User: The target is a HypC/HybG/HupF family hydrogenase formation chaperone from Desulfovibrionaceae, possibly one domain of it.
Target sequence: MCLAVPARIEKIDGDTAELRVGDTDTFITASLMLLPEPGQIGEYVIVHAGFAMHKLDVKDAEETIKLMRLMAEAMEPDFQESPS
Starting binder: MSDEEAIDEITRTLVRDYGWSPSSARRYARFAQEKMGPSYESDADFIRDALILGRVFRDMVRNR
The structures and effects discussed here are a structural model's predictions, likely but not verified by experiment.

User: The first mutant carries serine 21 to alanine and isoleucine 52 to threonine. In the starting binder, Ser21 only grazes the target's Asp78, Glu81 and Ser82, while Ile52, on helix 3, packs against its Val21 and Ile28. How does predicted affinity change?

Expert: Predicted affinity holds about steady, so the starting design remains the running best. Ala21 now rests on the target's Glu81, and Thr52 still reaches Val21 and Ile28. Threonine probably copes because it keeps a methyl group to set against those greasy residues.

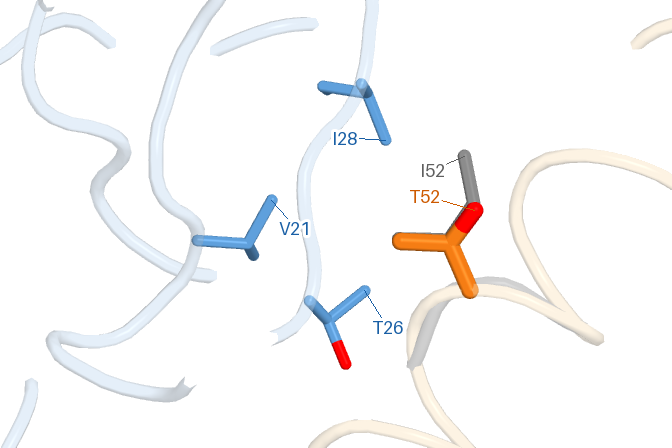
Binder isoleucine 52 to threonine, with the old side chain gray, the new one orange, and target Val21, Thr26 and Ile28 blue. Dashes in these pictures mark polar contacts in a single prediction; the text goes by what most predictions agree on, which may be fewer bonds.

User: Next come three helix 2 substitutions: serine 24 to threonine, tyrosine 28 to isoleucine and methionine 36 to valine. Ser24 touches the target's Asp78 and hydrogen-bonds to its backbone, Tyr28 covers Met75, and Met36 covers Leu3. Would they tighten or loosen the grip?

Expert: Loosen it, by a large predicted margin; the running best stays. The binder shifts on the target. Thr24 touches Met75 and bonds to Asp78's side chain, Ile28 keeps Met75, and Val36 trades Leu3 for Met1. Elsewhere, Arg27 loses its salt bridge with the target's Asp78, and Phe31 leaves Leu3 and Met75 for Met71. With everything moving together, no single substitution can be blamed.

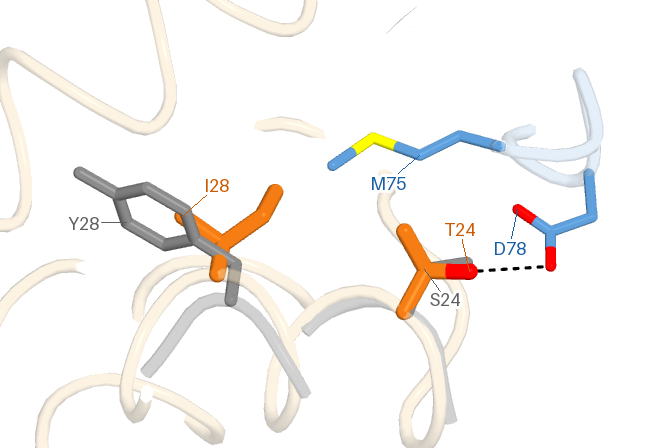
Binder serine 24 to threonine and tyrosine 28 to isoleucine near target Met75 and Asp78, with the old binder laid onto the new pose.

User: Now aspartate 45 to glutamate and arginine 58 to tyrosine, both on helix 3. Asp45 sits against the target's Ala49, and Arg58 has only a glancing contact with Phe79. Would this mutant be preferred over the running best?

Expert: No, the running best is predicted to bind better. Glu45 still touches Ala49, and Tyr58 does gain Phe79, but the binder's Phe57 loses that same residue and Val61 loses Glu76. Arg27 also drops its salt bridge with Asp78, while the loop before helix 2 gains backbone bonds to Asp78 and Gln80. The contacts don't settle why the balance is unfavorable.

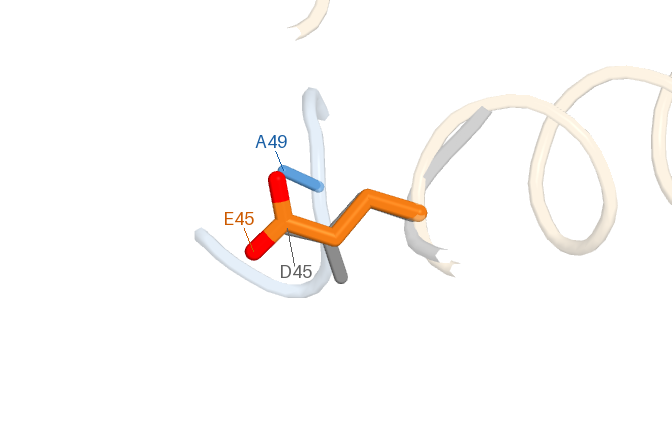
Binder aspartate 45 to glutamate beside target Ala49.

User: Take aspartate 45 to serine, aspartate 49 to asparagine and phenylalanine 57 to leucine. Asp45 packs on the target's Ala49, Asp49 hydrogen-bonds to that residue's backbone, and Phe57 spreads over Met68, Met71, Ala72, Met75 and Phe79. Where does this mutant land?

Expert: Far below the running best, by prediction. The model doesn't settle on a placement, so there are no new contacts to trust. Leucine is smaller than phenylalanine and has no ring, so it may cover that broad greasy patch poorly, but the two aspartate changes could matter as well.

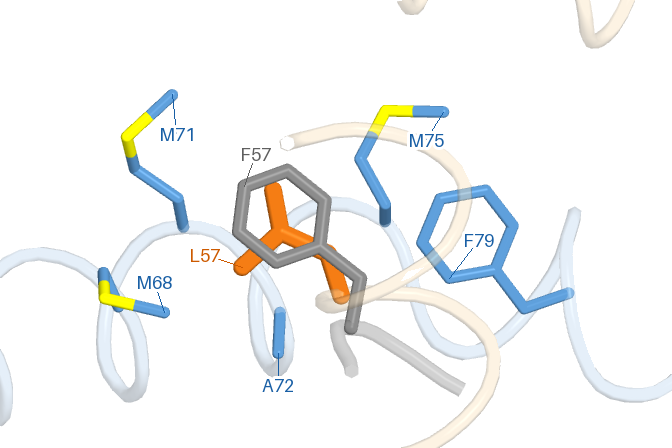
Binder phenylalanine 57 to leucine, with target Met68, Met71, Ala72, Met75 and Phe79.

User: What do lysine 35 to alanine, leucine 53 to alanine and valine 61 to methionine do to binding? Lys35 and Leu53 both lie on the target's Leu3, from helices 2 and 3, and Val61 packs on Ala72, Glu76 and Phe79.

Expert: Together they are predicted to weaken it greatly, and again the model finds no dependable placement. Two of the three shorten side chains that cover Leu3, so lost greasy cover there is a plausible cause. The longer methionine at 61 can't be cleared or convicted.

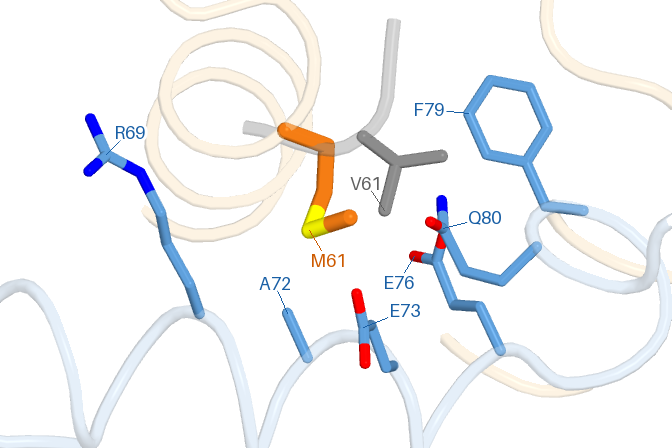
Binder valine 61 to methionine, with target Arg69, Ala72, Glu73, Glu76, Phe79 and Gln80.

User: Phenylalanine 57 to leucine returns, this time with its neighbor valine 56 to isoleucine. Val56 touches the target's Val21 and Thr26; Phe57 has the broad methionine-rich contact already described. Is this a stronger or a weaker candidate?

Expert: Much weaker, the model predicts, and once more without a reliable pose. Leucine 57 has now appeared in two heavily losing mutants with different partners. That makes the loss of the ring a reasonable suspect, though neither mutant tests it alone.

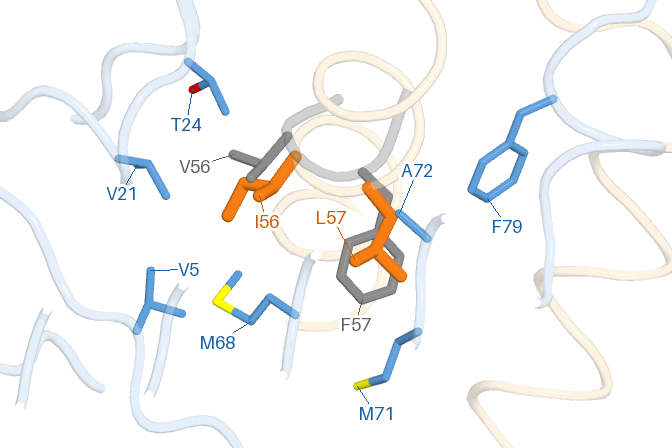
Binder valine 56 to isoleucine and phenylalanine 57 to leucine, with target Val5, Val21, Thr24, Met68, Met71, Ala72 and Phe79.

User: At the end of helix 2, consider proline 38 to serine with serine 39 to alanine. Pro38 has no lasting target contact, and Ser39 hydrogen-bonds to the target's His48 through its backbone. How does predicted affinity change?

Expert: It stays about level, and the running best is unchanged. Ser38 still touches nothing lasting. Ala39 keeps the His48 bond and adds contact with Cys2, while the binder's Arg64 now pairs with Glu76. The bond at 39 comes from the backbone, which likely explains why losing serine's hydroxyl costs little.

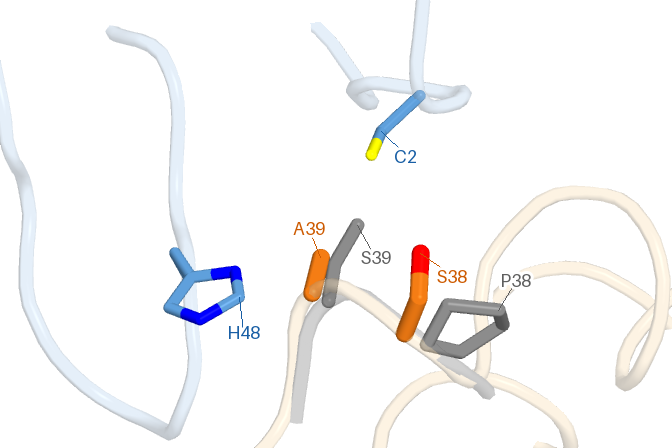
Binder proline 38 to serine and serine 39 to alanine near target Cys2 and His48.

User: Keep serine 39 to alanine, but pair it with glycine 19 to arginine. Gly19, in the loop before helix 2, has no steady contact, and Ser39 makes its backbone bond to the target's His48. Tighter or looser?

Expert: Neither, likely; the prediction is roughly a tie. Arg19 forms a salt bridge with the target's Glu81, as opposite charges can, and a backbone-to-backbone bond with Gln80. Ala39 keeps His48, and Asp59 gains a bond to Thr26. Against that, Phe57 loses Met71 and Val61 loses Phe79, so gains and losses may offset.

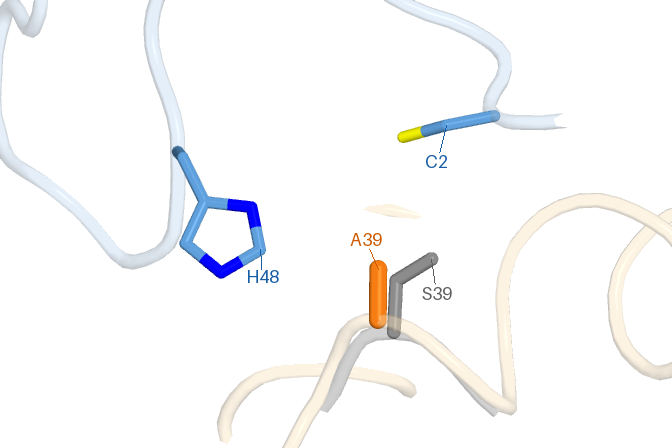
Binder serine 39 to alanine near target Cys2 and His48.

User: Would a mutant with serine 21 to histidine, lysine 35 to leucine and tyrosine 40 to threonine be preferred? Ser21 grazes the target's Asp78, Glu81 and Ser82, Lys35 covers Leu3, and Tyr40 packs on His48 and Ala49.

Expert: No, the running best is the predicted better binder. His21 gains packing and a backbone bond at Asp78, and Trp20 and Ser24 reach Pro77, but Leu35 and Thr40 are left without steady contacts. The pose shifts, with Phe31 leaving Leu3 and Asp45 leaving Ala49. Threonine has no ring to replace tyrosine's, which may be part of the loss.

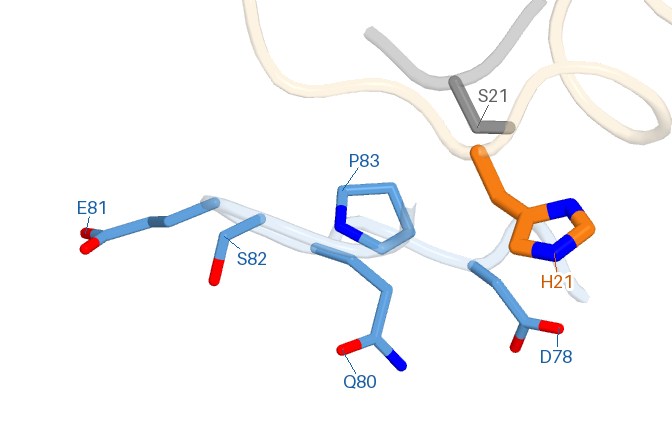
Binder serine 21 to histidine, with target Asp78, Gln80, Glu81, Ser82 and Pro83.

User: Tyrosine 40 changes again, now to asparagine, alongside aspartate 45 to glutamate. Tyr40 covers the target's His48 and Ala49, and Asp45 also touches Ala49. Where does this one land?

Expert: Far below the running best, in the model's estimate. Neither Asn40 nor Glu45 keeps a steady contact. Lys35 also comes off Leu3, and the bonds from Ser39 to His48 and from Asp49 to Ala49 disappear. Small, polar asparagine is probably a poor stand-in for a large aromatic side chain.

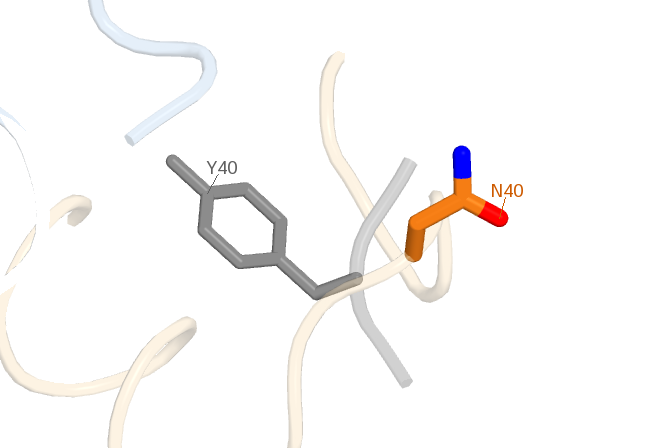
Binder tyrosine 40 to asparagine, with the old binder laid onto the new pose and no target residue close enough to be drawn.

User: What do lysine 35 to valine, aspartate 59 to asparagine and valine 61 to histidine do? Lys35 covers the target's Leu3. Asp59 touches Thr24 and bonds to the backbone of Asp25, despite lying near that residue's like charge. Val61 packs on Ala72, Glu76 and Phe79.

Expert: They weaken predicted binding. Val35 holds Leu3, and Asn59 keeps Thr24 while bonding to Thr26 instead. His61, however, retains only Phe79, and Phe57 loses that residue. The more polar histidine may suit this greasy patch less well; easing the charge clash at 59 doesn't visibly compensate.

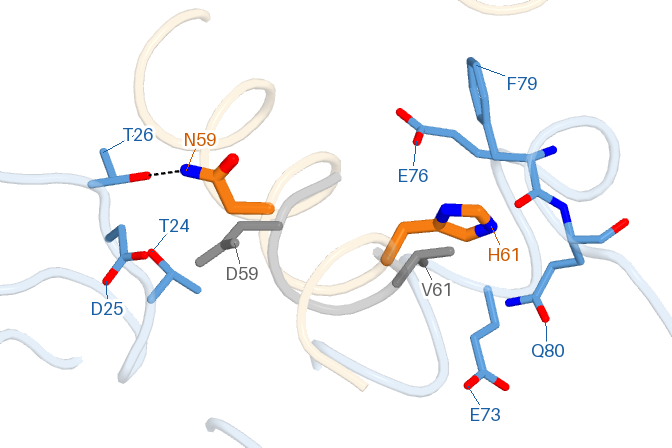
Binder aspartate 59 to asparagine and valine 61 to histidine, with target Thr24, Asp25, Thr26, Glu73, Glu76, Phe79 and Gln80.

User: Next, tyrosine 28 to valine and isoleucine 52 to tryptophan. Tyr28 packs on the target's Met75, and Ile52 on Val21 and Ile28. A stronger or a weaker candidate?

Expert: Far weaker, it is predicted, with no trustworthy pose to read. Tryptophan is much bulkier than isoleucine and may not fit where the smaller threonine was tolerated. Losing the tyrosine ring at 28 could equally contribute.

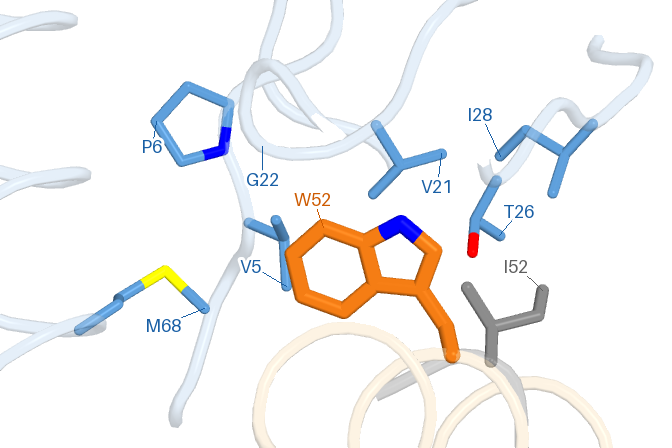
Binder isoleucine 52 to tryptophan, laid onto the earlier design's pose, with target Val5, Pro6, Val21, Gly22, Thr26, Ile28 and Met68.

User: Describe the predicted effect of lysine 35 to arginine with tyrosine 40 to histidine. Lys35 lies on the target's Leu3, and Tyr40 on His48 and Ala49.

Expert: Predicted affinity falls sharply. Arg35 preserves both the positive charge and the Leu3 contact, but His40 touches nothing steadily. Ser39 loses its bond to His48 and Asp45 its contact with Ala49, even as the loop before helix 2 gains contacts at Pro77, Asp78 and Gln80. Histidine's smaller ring may not reach as tyrosine's does.

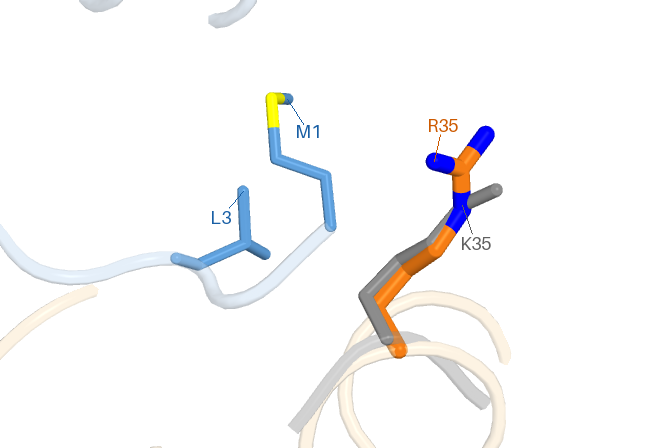
Binder lysine 35 to arginine near target Met1 and Leu3.

User: Now glycine 19 to leucine, proline 38 to serine and serine 39 to glutamate. Gly19 and Pro38 have no steady contacts, and Ser39 bonds to the target's His48 through its backbone. Tighter or looser?

Expert: Tighter, the model predicts, so Leu19, Ser38 and Glu39 carry forward in a new running best. Leu19 and the binder's Val15 and Trp20 all gain backbone bonds to Gln80, and Trp20 reaches Pro77. Glu39 keeps His48 and touches Cys2. There are losses too: Arg27's salt bridge with Asp78, Phe57's contact with Phe79 and Val61's with Glu76. The added bonding at Gln80 may outweigh them, but the three substitutions aren't separated.

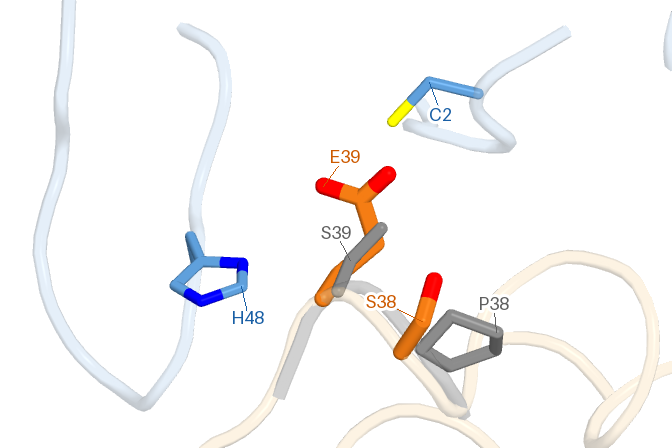
Binder proline 38 to serine and serine 39 to glutamate near target Cys2 and His48.

User: On that new background, try serine 21 to tyrosine, tyrosine 28 to isoleucine and valine 56 to threonine. Ser21 now packs on the target's Asp78 and shares a backbone bond with it, Tyr28 covers Met75, and Val56 touches Val21 and Thr26. Is this mutant preferred?

Expert: No, the running best is predicted to be much better. Tyr21 keeps both Asp78 interactions and Ile28 keeps Met75, but Thr56 holds only Val21, and Ile52 comes off that residue. Threonine is more polar than valine, perhaps a drawback beside Val21, yet these modest contact changes don't fully explain so large a drop.

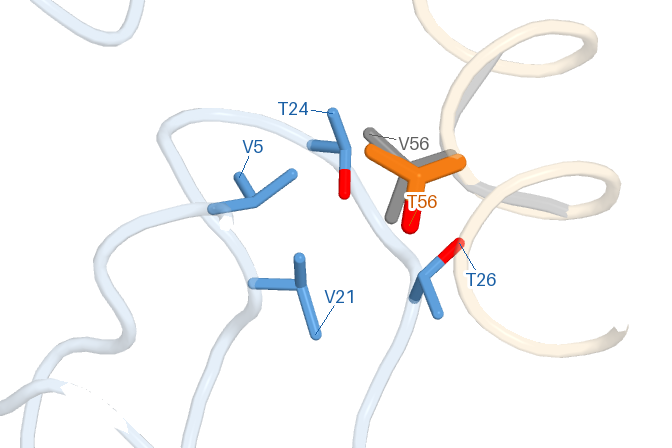
Binder valine 56 to threonine, with target Val5, Val21, Thr24 and Thr26.

User: Last, phenylalanine 31 to tryptophan and methionine 60 to tryptophan. Phe31 packs on the target's Leu3, Met71 and Met75; Met60 packs on Gly22, Thr24, Met68 and Arg69. Where does this mutant land?

Expert: Above the running best, by prediction, so both tryptophans carry forward. Trp31 keeps all three contacts. Trp60 holds Thr24, Met68 and Arg69, adds Val5 and hydrogen-bonds to Asp23. Met36 and Leu53 do lose Leu3. Tryptophan's large surface and its ability to hydrogen-bond plausibly help at 60, though the pair was not split.

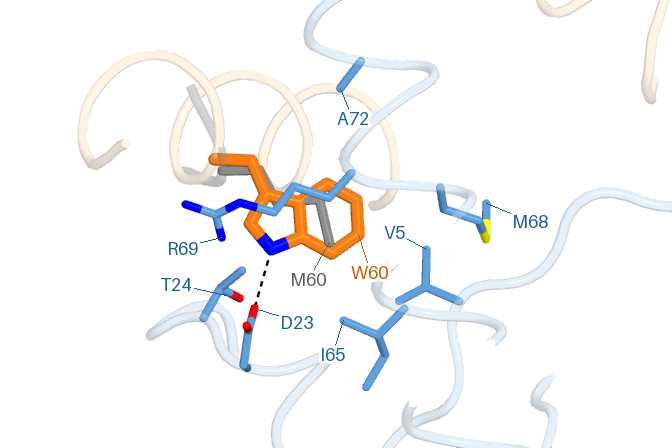
Binder methionine 60 to tryptophan, with target Val5, Asp23, Thr24, Ile65, Met68, Arg69 and Ala72.

User: Which design is the overall best?

Expert: This last mutant, which differs from the start by Leu19, Trp31, Ser38, Glu39 and Trp60, is predicted to bind better than the starting design.
Final binder: MSDEEAIDEITRTLVRDYLWSPSSARRYARWAQEKMGSEYESDADFIRDALILGRVFRDWVRNR

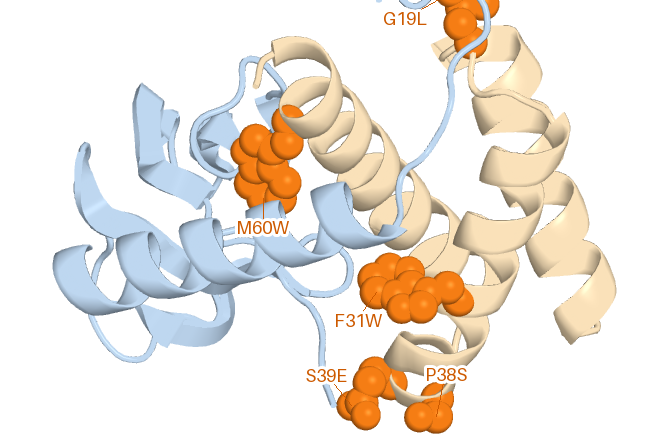
The whole final complex, with the target pale blue, the binder pale orange, and side chains that differ from the start shown as orange spheres.

User: So what does this target want from a binder?

Expert: The predictions favor large, greasy, mostly aromatic side chains over the target's methionine-rich helices: Tyr28, Trp31, Phe57 and Trp60, reaching Met68, Met71, Ala72 and Met75. Every mutant that puts a smaller aliphatic residue at 28 or 57 fares far worse, though always with other changes aboard.

Tyr40 deserves the same care. Threonine, asparagine and histidine there all lose His48 and Ala49, in losing mutants each time. Beside it, keeping Asp45 and Asp49 near Ala49 is the cautious choice.

Around Val21 and Ile28, position 52 accepts isoleucine or threonine, while tryptophan looks risky. Valine is the safer choice at 56 and at 61. Leu3 favors cover from Lys35 and Trp31, but holding that contact at 35 doesn't rescue a mutant weakened elsewhere.

The loop before helix 2 should offer backbone bonds to Gln80 and Asp78; leucine at 19 appears in the improved design, and arginine there is tolerated. Position 39 is forgiving, since its bond to His48 comes from the backbone. Above all, avoid trimming the aromatic cover or putting small polar groups in its place.